# Nanobody replacements at the surface of a DsrE family protein

The target was a DsrE family protein from Sulfoacidibacillus, and the sequence used may represent one domain of it. The site examined comprised parts of several helices together with neighbouring loops and strands. The binder was a 124-residue nanobody (VHH). All structures and outcomes reported here are predictions from a structural model, plausible but not verified by experiment.

Target sequence: MGNTTNSKGKMGIMIVSKDEQRVKVALSLALHIQEAPEQDGVSHLEVYLFAEATDLIDHASDEIKQMISELISRGVMVGACKNLVDAYHVHEKAIALNLQVSGANATLGRWANEHYVTLSF

Starting nanobody sequence: QVQLVESGGSLVQPGGSLRLSCAASGRTSSIRSMGWFRQAPGKEREFVAAINLGNGYINYADSAKGRFTLSRDNTKNTVYLQMNSLKPDDTAVYYCAAVALDSGGSKRRLKKYWGQGTQVTVSS

Predicted structure:
């Protein structure tokens, strides 16, 4: 009764590939979850760019950048790994995309502790 | 289908504070998120902050973190942007934006709606 009304799940989508077709599938899934009817929705959705997907910050097509920007404007956290952003020298471009630059350990720890269902692409 | 009216833009001194508000009307039950963008002269419109009205999560642009706070009233029809420690680089037209489900089609599409903008000028 008290805090039982909001049992909707939480989802984390980790994008590790720079293959644009796979990335488009992951981002499209995130957008469709955002558009889902109330019974199919989640209470929290996060997207995190990691590994080779860090390259997308520099080299993504306009379509990929538009999908990321749309998620962000809908209040979806879209993050990227700090160490990889630094190694790829894409900090300014990450800022331009409004990505949340943070450590992967902090994101994965939060997902584990807060019981996110996770998918990897 | 959704109308947005911004208010609160003003001329302020560096280091000052300002609170913007954006009131939504029309089909407000269809609104899924609300937020702010800004456009400085000669620059592209840039994201500032947005709130997901379903779960309350707030995204901030890096330039806004620590200085700006987005909030909403209990009706979820109005959002506020509290801007502290203002700098000349914050000078821009600030636009309210809402993302709402398009009621006119059979597709599940979200559409972005914009206000007319309110001018914020930070100068010494």
């Amino acid at each position: 009764m008290g805090n039982t009304t909001n049992s909707k799940g939480k989802m984390g989508i980790m994008i590790v590939s720079k293959d644009e077709q796979r990335v488009k599938v992951a981002l499209s899934l995130a957008l469709h979850i955002q558009e889902a009817p109330e019974q199919d929705g989640v209470s929290h959705l996060e997207v995190y760019l990691f590994a080779e997907a860090t390259d997308l910050i520099d080299h993504a097509s306009d379509e990929i950048k538009q999908m990321i920007s749309e998620l962000i404007s809908r209040g979806v956290m879209v993050g990227a790994c700090k160490n990889l952003v630094d190694a790829y020298h894409v900090h300014e471009k990450a800022i331009a995309l409004n990505l949340q630059v943070s450590g992967a350990n902090a994101t994965l720890g939060r997902w584990a502790n807060e019981h996110y269902v996770t998918l990897s692409f | 289908q959704v109308q947005l009216v911004e208010s609160g833009g003003s001329l302020v001194q560096p280091g000052g504070s300002l609170r913007l508000s954006c009131a939504a009307s029309g089909r407000t039950s269809s609104i899924r998120s609300m937020g702010w963008f800004r456009q400085a002269p000669g620059k592209e419109r840039e994201f500032v902050a947005a709130i997901n009205l379903g779960n309350g999560y707030i995204n901030y642009a890096d330039s806004a973190k620590g200085r700006f706070t987005l909030s909403r009233d209990n009706t979820k029809n109005t959002v506020y942007l509290q801007m502290n420690s203002l700098k000349p680089d914050d000078t821009a037209v600030y636009y309210c934006a809402a993302v709402a489900l398009d009621s006119g089609g059979s597709k599940r599409r979200l559409k972005k709606y914009w206000g007319q903008g309110t001018q914020v000028t930070v100068s010494s």

Residues were numbered sequentially along each chain, not by an antibody scheme. Each step was compared with the parent sequence, meaning the best design up to that point. The starting nanobody could not be placed reliably on the target.

## CDR3 and CDR2 of the starting nanobody

The first step, R108Y in CDR3, ranked worse than the parent sequence. It exchanged a flexible, positively charged side chain for a neutral aromatic one. Neither design had a dependable position on the target, so contacts could not explain the decline.

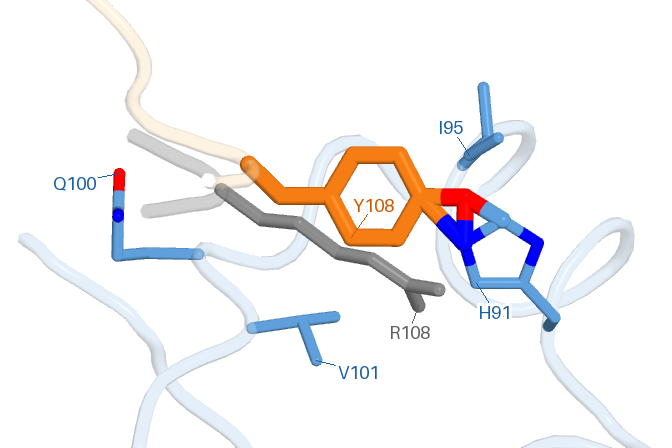
R108Y near target His91, Ile95, Gln100 and Val101, with the old binder laid onto the new pose; in the close-ups, the old side chain is gray, the new one orange and target residues blue. Throughout, dashed lines are the polar contacts of just the one model drawn; a bond that most other predictions lack is treated as absent in the text.

N52K+R108F also ranked worse. This pair added a positive charge to CDR2 and removed one from CDR3, and the binding mode stayed unresolved. The effects of the two replacements could not be separated, and binder Asn52 and Arg108 were retained.

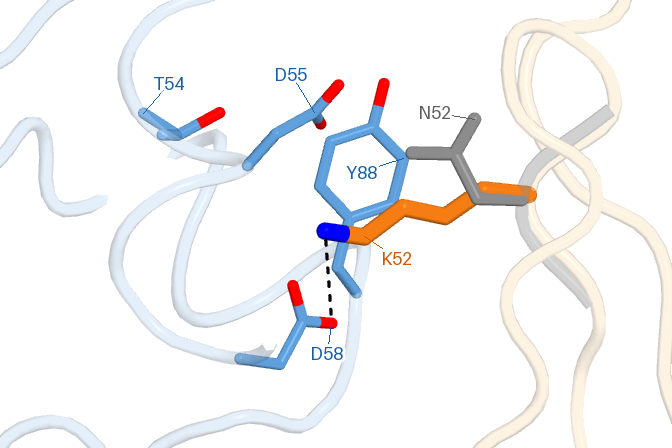
N52K near target Thr54, Asp55, Asp58 and Tyr88, with the old binder laid onto the new pose.

With K112R in CDR3, the modelled interaction became much stronger. A defined complex emerged, in which binder Arg112 formed a salt bridge with target Glu70 and a hydrogen bond to target Ser73, despite the like charge of target Arg74 nearby. Lysine is also positive, so the gain probably came from arginine's longer reach and its flat guanidinium group, which can donate hydrogen bonds in several directions. This design became the parent sequence.

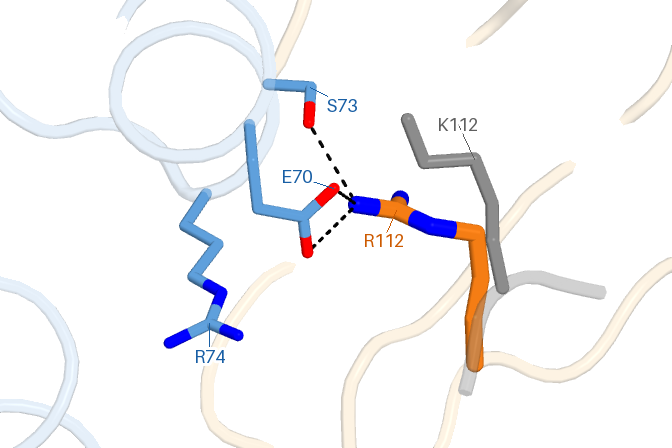
K112R with target Glu70, Ser73 and Arg74.

## The CDR2 face

A50L ranked far worse and was discarded. Binder Ala50 had rested against target Ser73, whereas the leucine variant had no reliable placement. The likely explanation was a close fit with room for a methyl group but not for a larger, branched side chain.

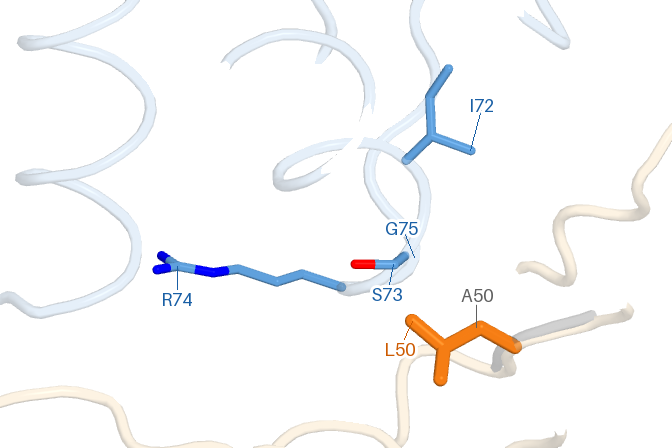
A50L beside target Ile72, Ser73, Arg74 and Gly75, with the variant laid onto the earlier design's pose.

N55H+Y57V greatly weakened the modelled interaction. In the parent sequence, binder Asn55 lay against target His44, and binder Tyr57 covered target Val76 and Met77. The variant lost its defined position. Valine offers much less surface than tyrosine, and histidine is bulkier than asparagine, so either replacement could have been responsible.

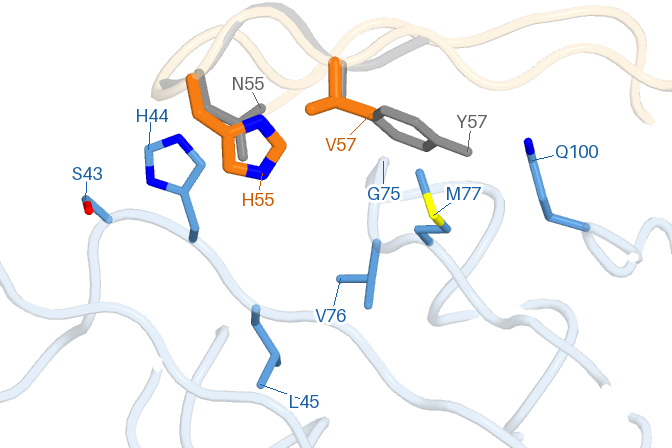
Y57V and N55H near target Ser43, His44, Val76 and Met77.

## Contacts around target Glu35

L110F in CDR3 ranked better and was carried forward. Binder Leu110 had touched target Gln34, Glu35 and Arg74, while the phenylalanine contacted only Glu35. However, binder Arg32 and Arg108 each gained a hydrogen bond to the backbone of that glutamate. The flat ring may have helped the surrounding loops settle, which would account for an improvement despite its narrower range of contacts.

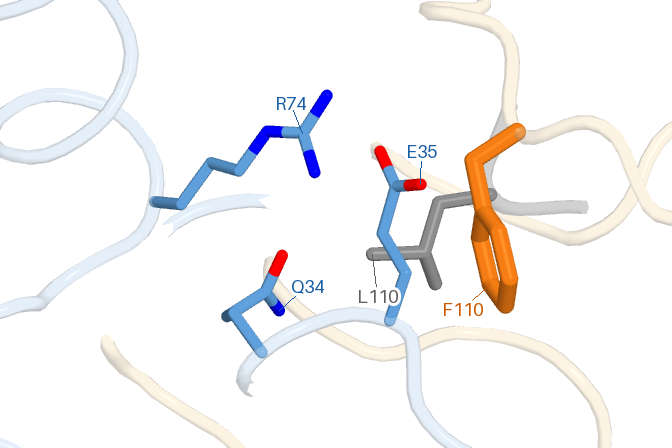
L110F with target Gln34, Glu35 and Arg74.

## CDR1, CDR2 and the target loops

R32K+Y57T ranked far below the parent sequence. Binder Arg32 in CDR1 had hydrogen-bonded to the backbone of target Gln34, Glu35 and Ala36, and binder Tyr57 had lain over target Val76 and Met77. The variant could not be positioned with confidence. Lysine is less suited to spanning several backbone carbonyls, and threonine cannot supply a ring's surface, but the step did not show which loss mattered more.

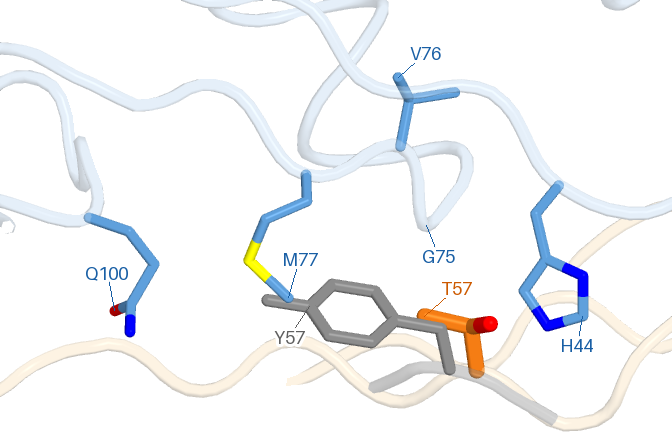
Y57T near target His44, Gly75, Val76 and Met77.

The modelled interaction was also much weaker with A50I+Y57P. No dependable complex remained to replace the contacts of binder Ala50 with target Ser73 and binder Tyr57 with target Val76 and Met77. Isoleucine may have crowded position 50 as leucine appeared to, while proline removed the aromatic ring and constrained the backbone. Tyr57 had been replaced only alongside other residues, so its individual importance remained an inference.

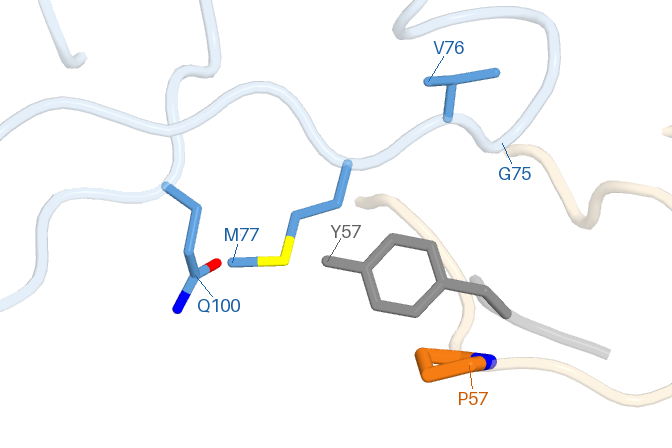
Y57P near target Gly75, Val76, Met77 and Gln100, with the variant laid onto the earlier design's pose.

G54R+N55S strengthened the modelled interaction and gave the next parent sequence. Binder Gly54 had made no persistent contact. The arginine reached a target loop, forming a salt bridge with Glu38 and a hydrogen bond to the Ala36 backbone while lying along Gly41 and Val42. Binder Ser55 kept the contact with target His44 but lacked the asparagine's hydrogen bond to the target Ser43 backbone.

Elsewhere, binder Tyr57 gained contact with target His44, and binder Arg32 lost its bonds to the backbone of target Gln34 and Glu35. The added coverage of the loop plausibly outweighed these losses, although the benefit could be assigned only to the pair.

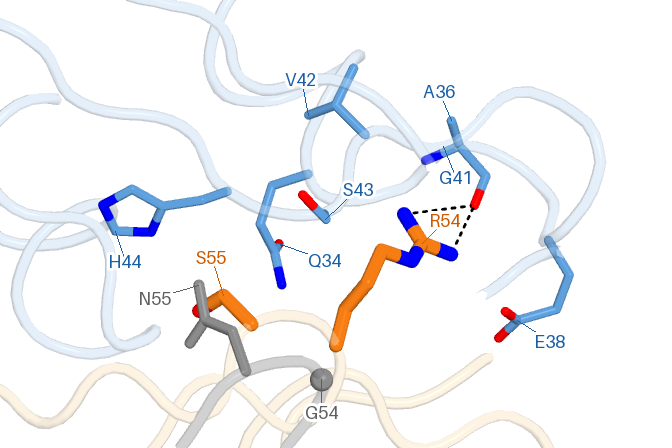
G54R and N55S with target Ala36, Glu38, Gly41, Val42, Ser43 and His44.

R54F+S55A ranked far worse. Binder Phe54 touched only target Gly41, without the arginine's salt bridge or hydrogen bond, while binder Ala55 still met target His44. A new hydrogen bond from binder Ser33 to the target Arg74 backbone did not compensate. A rigid hydrophobic ring may have suited this polar loop poorly, but loss of the serine hydroxyl could also have contributed.

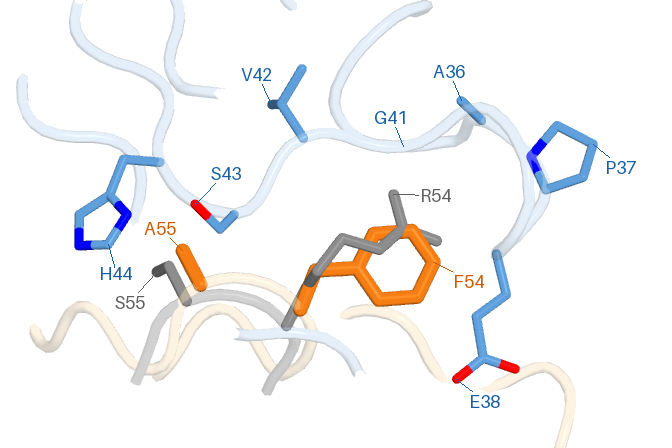
R54F and S55A with target Ala36, Glu38, Gly41, Val42 and His44.

## Contacts around target Ile72 to Val76

S33R in CDR1 sharply weakened the modelled interaction. Binder Ser33 had sat against target Arg74, and the variant had no trustworthy placement. A long, positive side chain at this position probably introduced both crowding and charge repulsion, and the serine was kept.

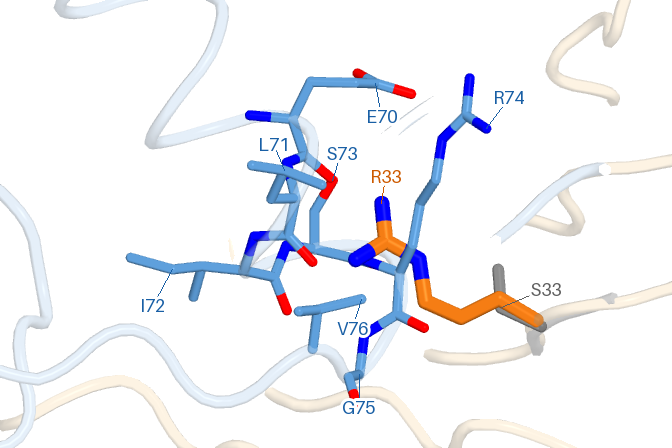
S33R near target Ser73, Arg74 and Gly75, with the variant laid onto the earlier design's pose.

N59L in CDR2 likewise ranked far worse. Binder Asn59 had hydrogen-bonded to the backbone of target Ile72 and Val76 while nestling against Ile72 and Gly75. With leucine, the nanobody adopted a different pose, in which this residue touched target Lys65. Leucine is similar in size but its side chain cannot form hydrogen bonds, suggesting that the amide had helped fix the nanobody's orientation.

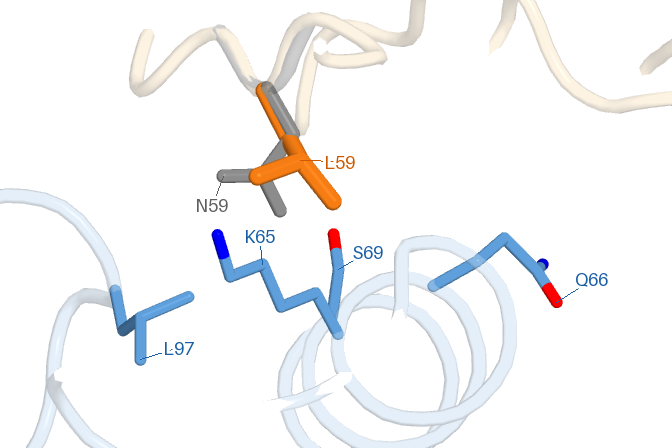
N59L near target Lys65, Gln66, Ser69 and Leu97, with the old binder laid onto the new pose.

F110R in CDR3 ranked worse than the parent sequence. Binder Arg110 still contacted target Glu35, but it formed no salt bridge and brought a positive charge close to target Arg74. Binder Arg32 and Arg108 lost their hydrogen bonds to the backbone of target Ala36 and Glu35, respectively, and binder Arg54 lost contact with target Gly41. Repulsion and the absence of the ring may together have loosened this region.

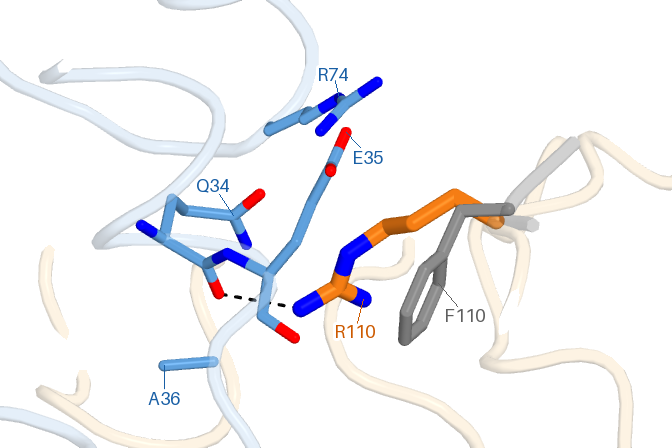
F110R with target Gln34, Glu35, Ala36 and Arg74.

N59R made the modelled interaction much weaker. The variant could not be placed reliably, leaving no counterpart to the bonds between binder Asn59 and the backbone of target Ile72 and Val76. Arginine can donate hydrogen bonds but is much longer than asparagine. Together with the leucine result, this suggested that the position needed both compactness and polarity.

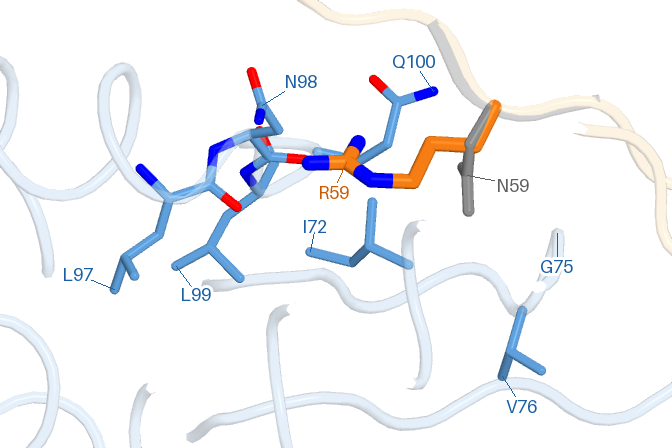
N59R near target Ile72, Gly75, Val76 and Asn98, with the variant laid onto the earlier design's pose.

## CDR2 positions 51 and 54

I51V left the ranking essentially unchanged, and the parent sequence was kept. Both isoleucine and valine at this binder position only grazed target Arg74 and Gly75. Removing a single carbon therefore had little apparent bearing on the interface.

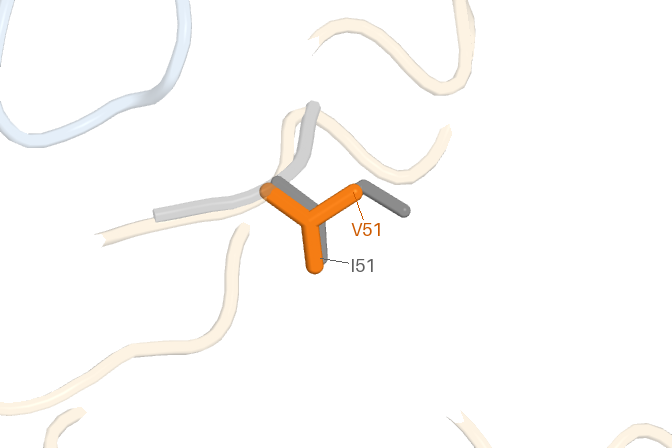
I51V, with no target residue close enough to be drawn.

R54Q also ranked about level with the parent sequence and was not adopted. Binder Gln54 made only marginal contact with target Glu38, Val42 and Ser43, losing the arginine's salt bridge and hydrogen bond. Backbone hydrogen bonds appeared elsewhere, from binder Arg32 to target Gln34, binder Asn52 to target Arg74, and binder Arg108 to target Ala36. These may have offset the loss. In either case, the salt bridge with target Glu38 was not essential to the ranking.

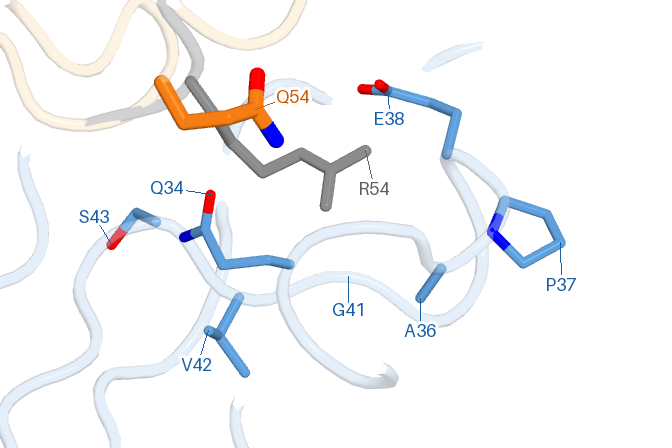
R54Q with target Ala36, Glu38, Gly41, Val42 and Ser43.

## The resulting interface

The best design carried G54R+N55S+L110F+K112R. It ranked far better than the starting nanobody, and its interface was predicted with confidence.

Final nanobody sequence: QVQLVESGGSLVQPGGSLRLSCAASGRTSSIRSMGWFRQAPGKEREFVAAINLRSGYINYADSAKGRFTLSRDNTKNTVYLQMNSLKPDDTAVYYCAAVALDSGGSKRRFKRYWGQGTQVTVSS

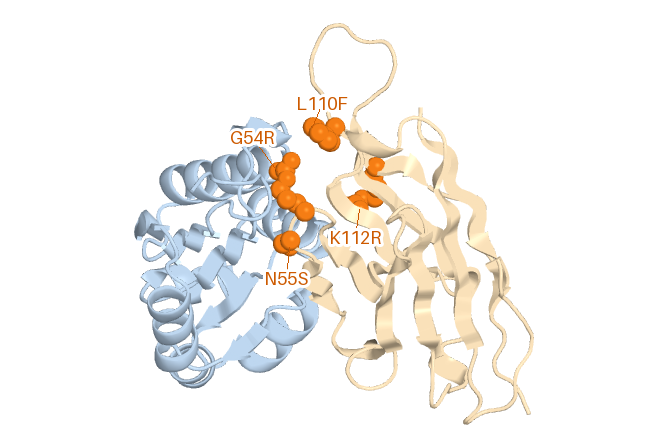
The whole final complex, with the target in pale blue, the binder in pale orange and side chains that differ from the start as orange spheres.

The predictions favored close packing against the target segment from Ile72 to Met77, supported by hydrogen bonds to exposed backbone. The clearest preferences in the binder were arginine at 112, reaching target Glu70 and Ser73, and the compact amide of Asn59. Small residues suited binder positions 33 and 50, facing target Arg74 and Ser73. Binder framework residues Phe37 and Phe47 also met this segment, and Asp62 reached target Ile95 and Asn98, though none of these was varied.

Around target Glu35 to His44, the predictions favored phenylalanine at binder position 110 and arginine or glutamine at 54, alongside Ser55. Binder Arg32, Arg108 and the aromatic Tyr57 appeared worth keeping, on less direct evidence. They disfavored larger side chains at 33 and 50, hydrophobic or long residues at 59, and positive charge at 33 or 110, near target Arg74. Such a charge was accommodated at 112, where it had an acidic partner.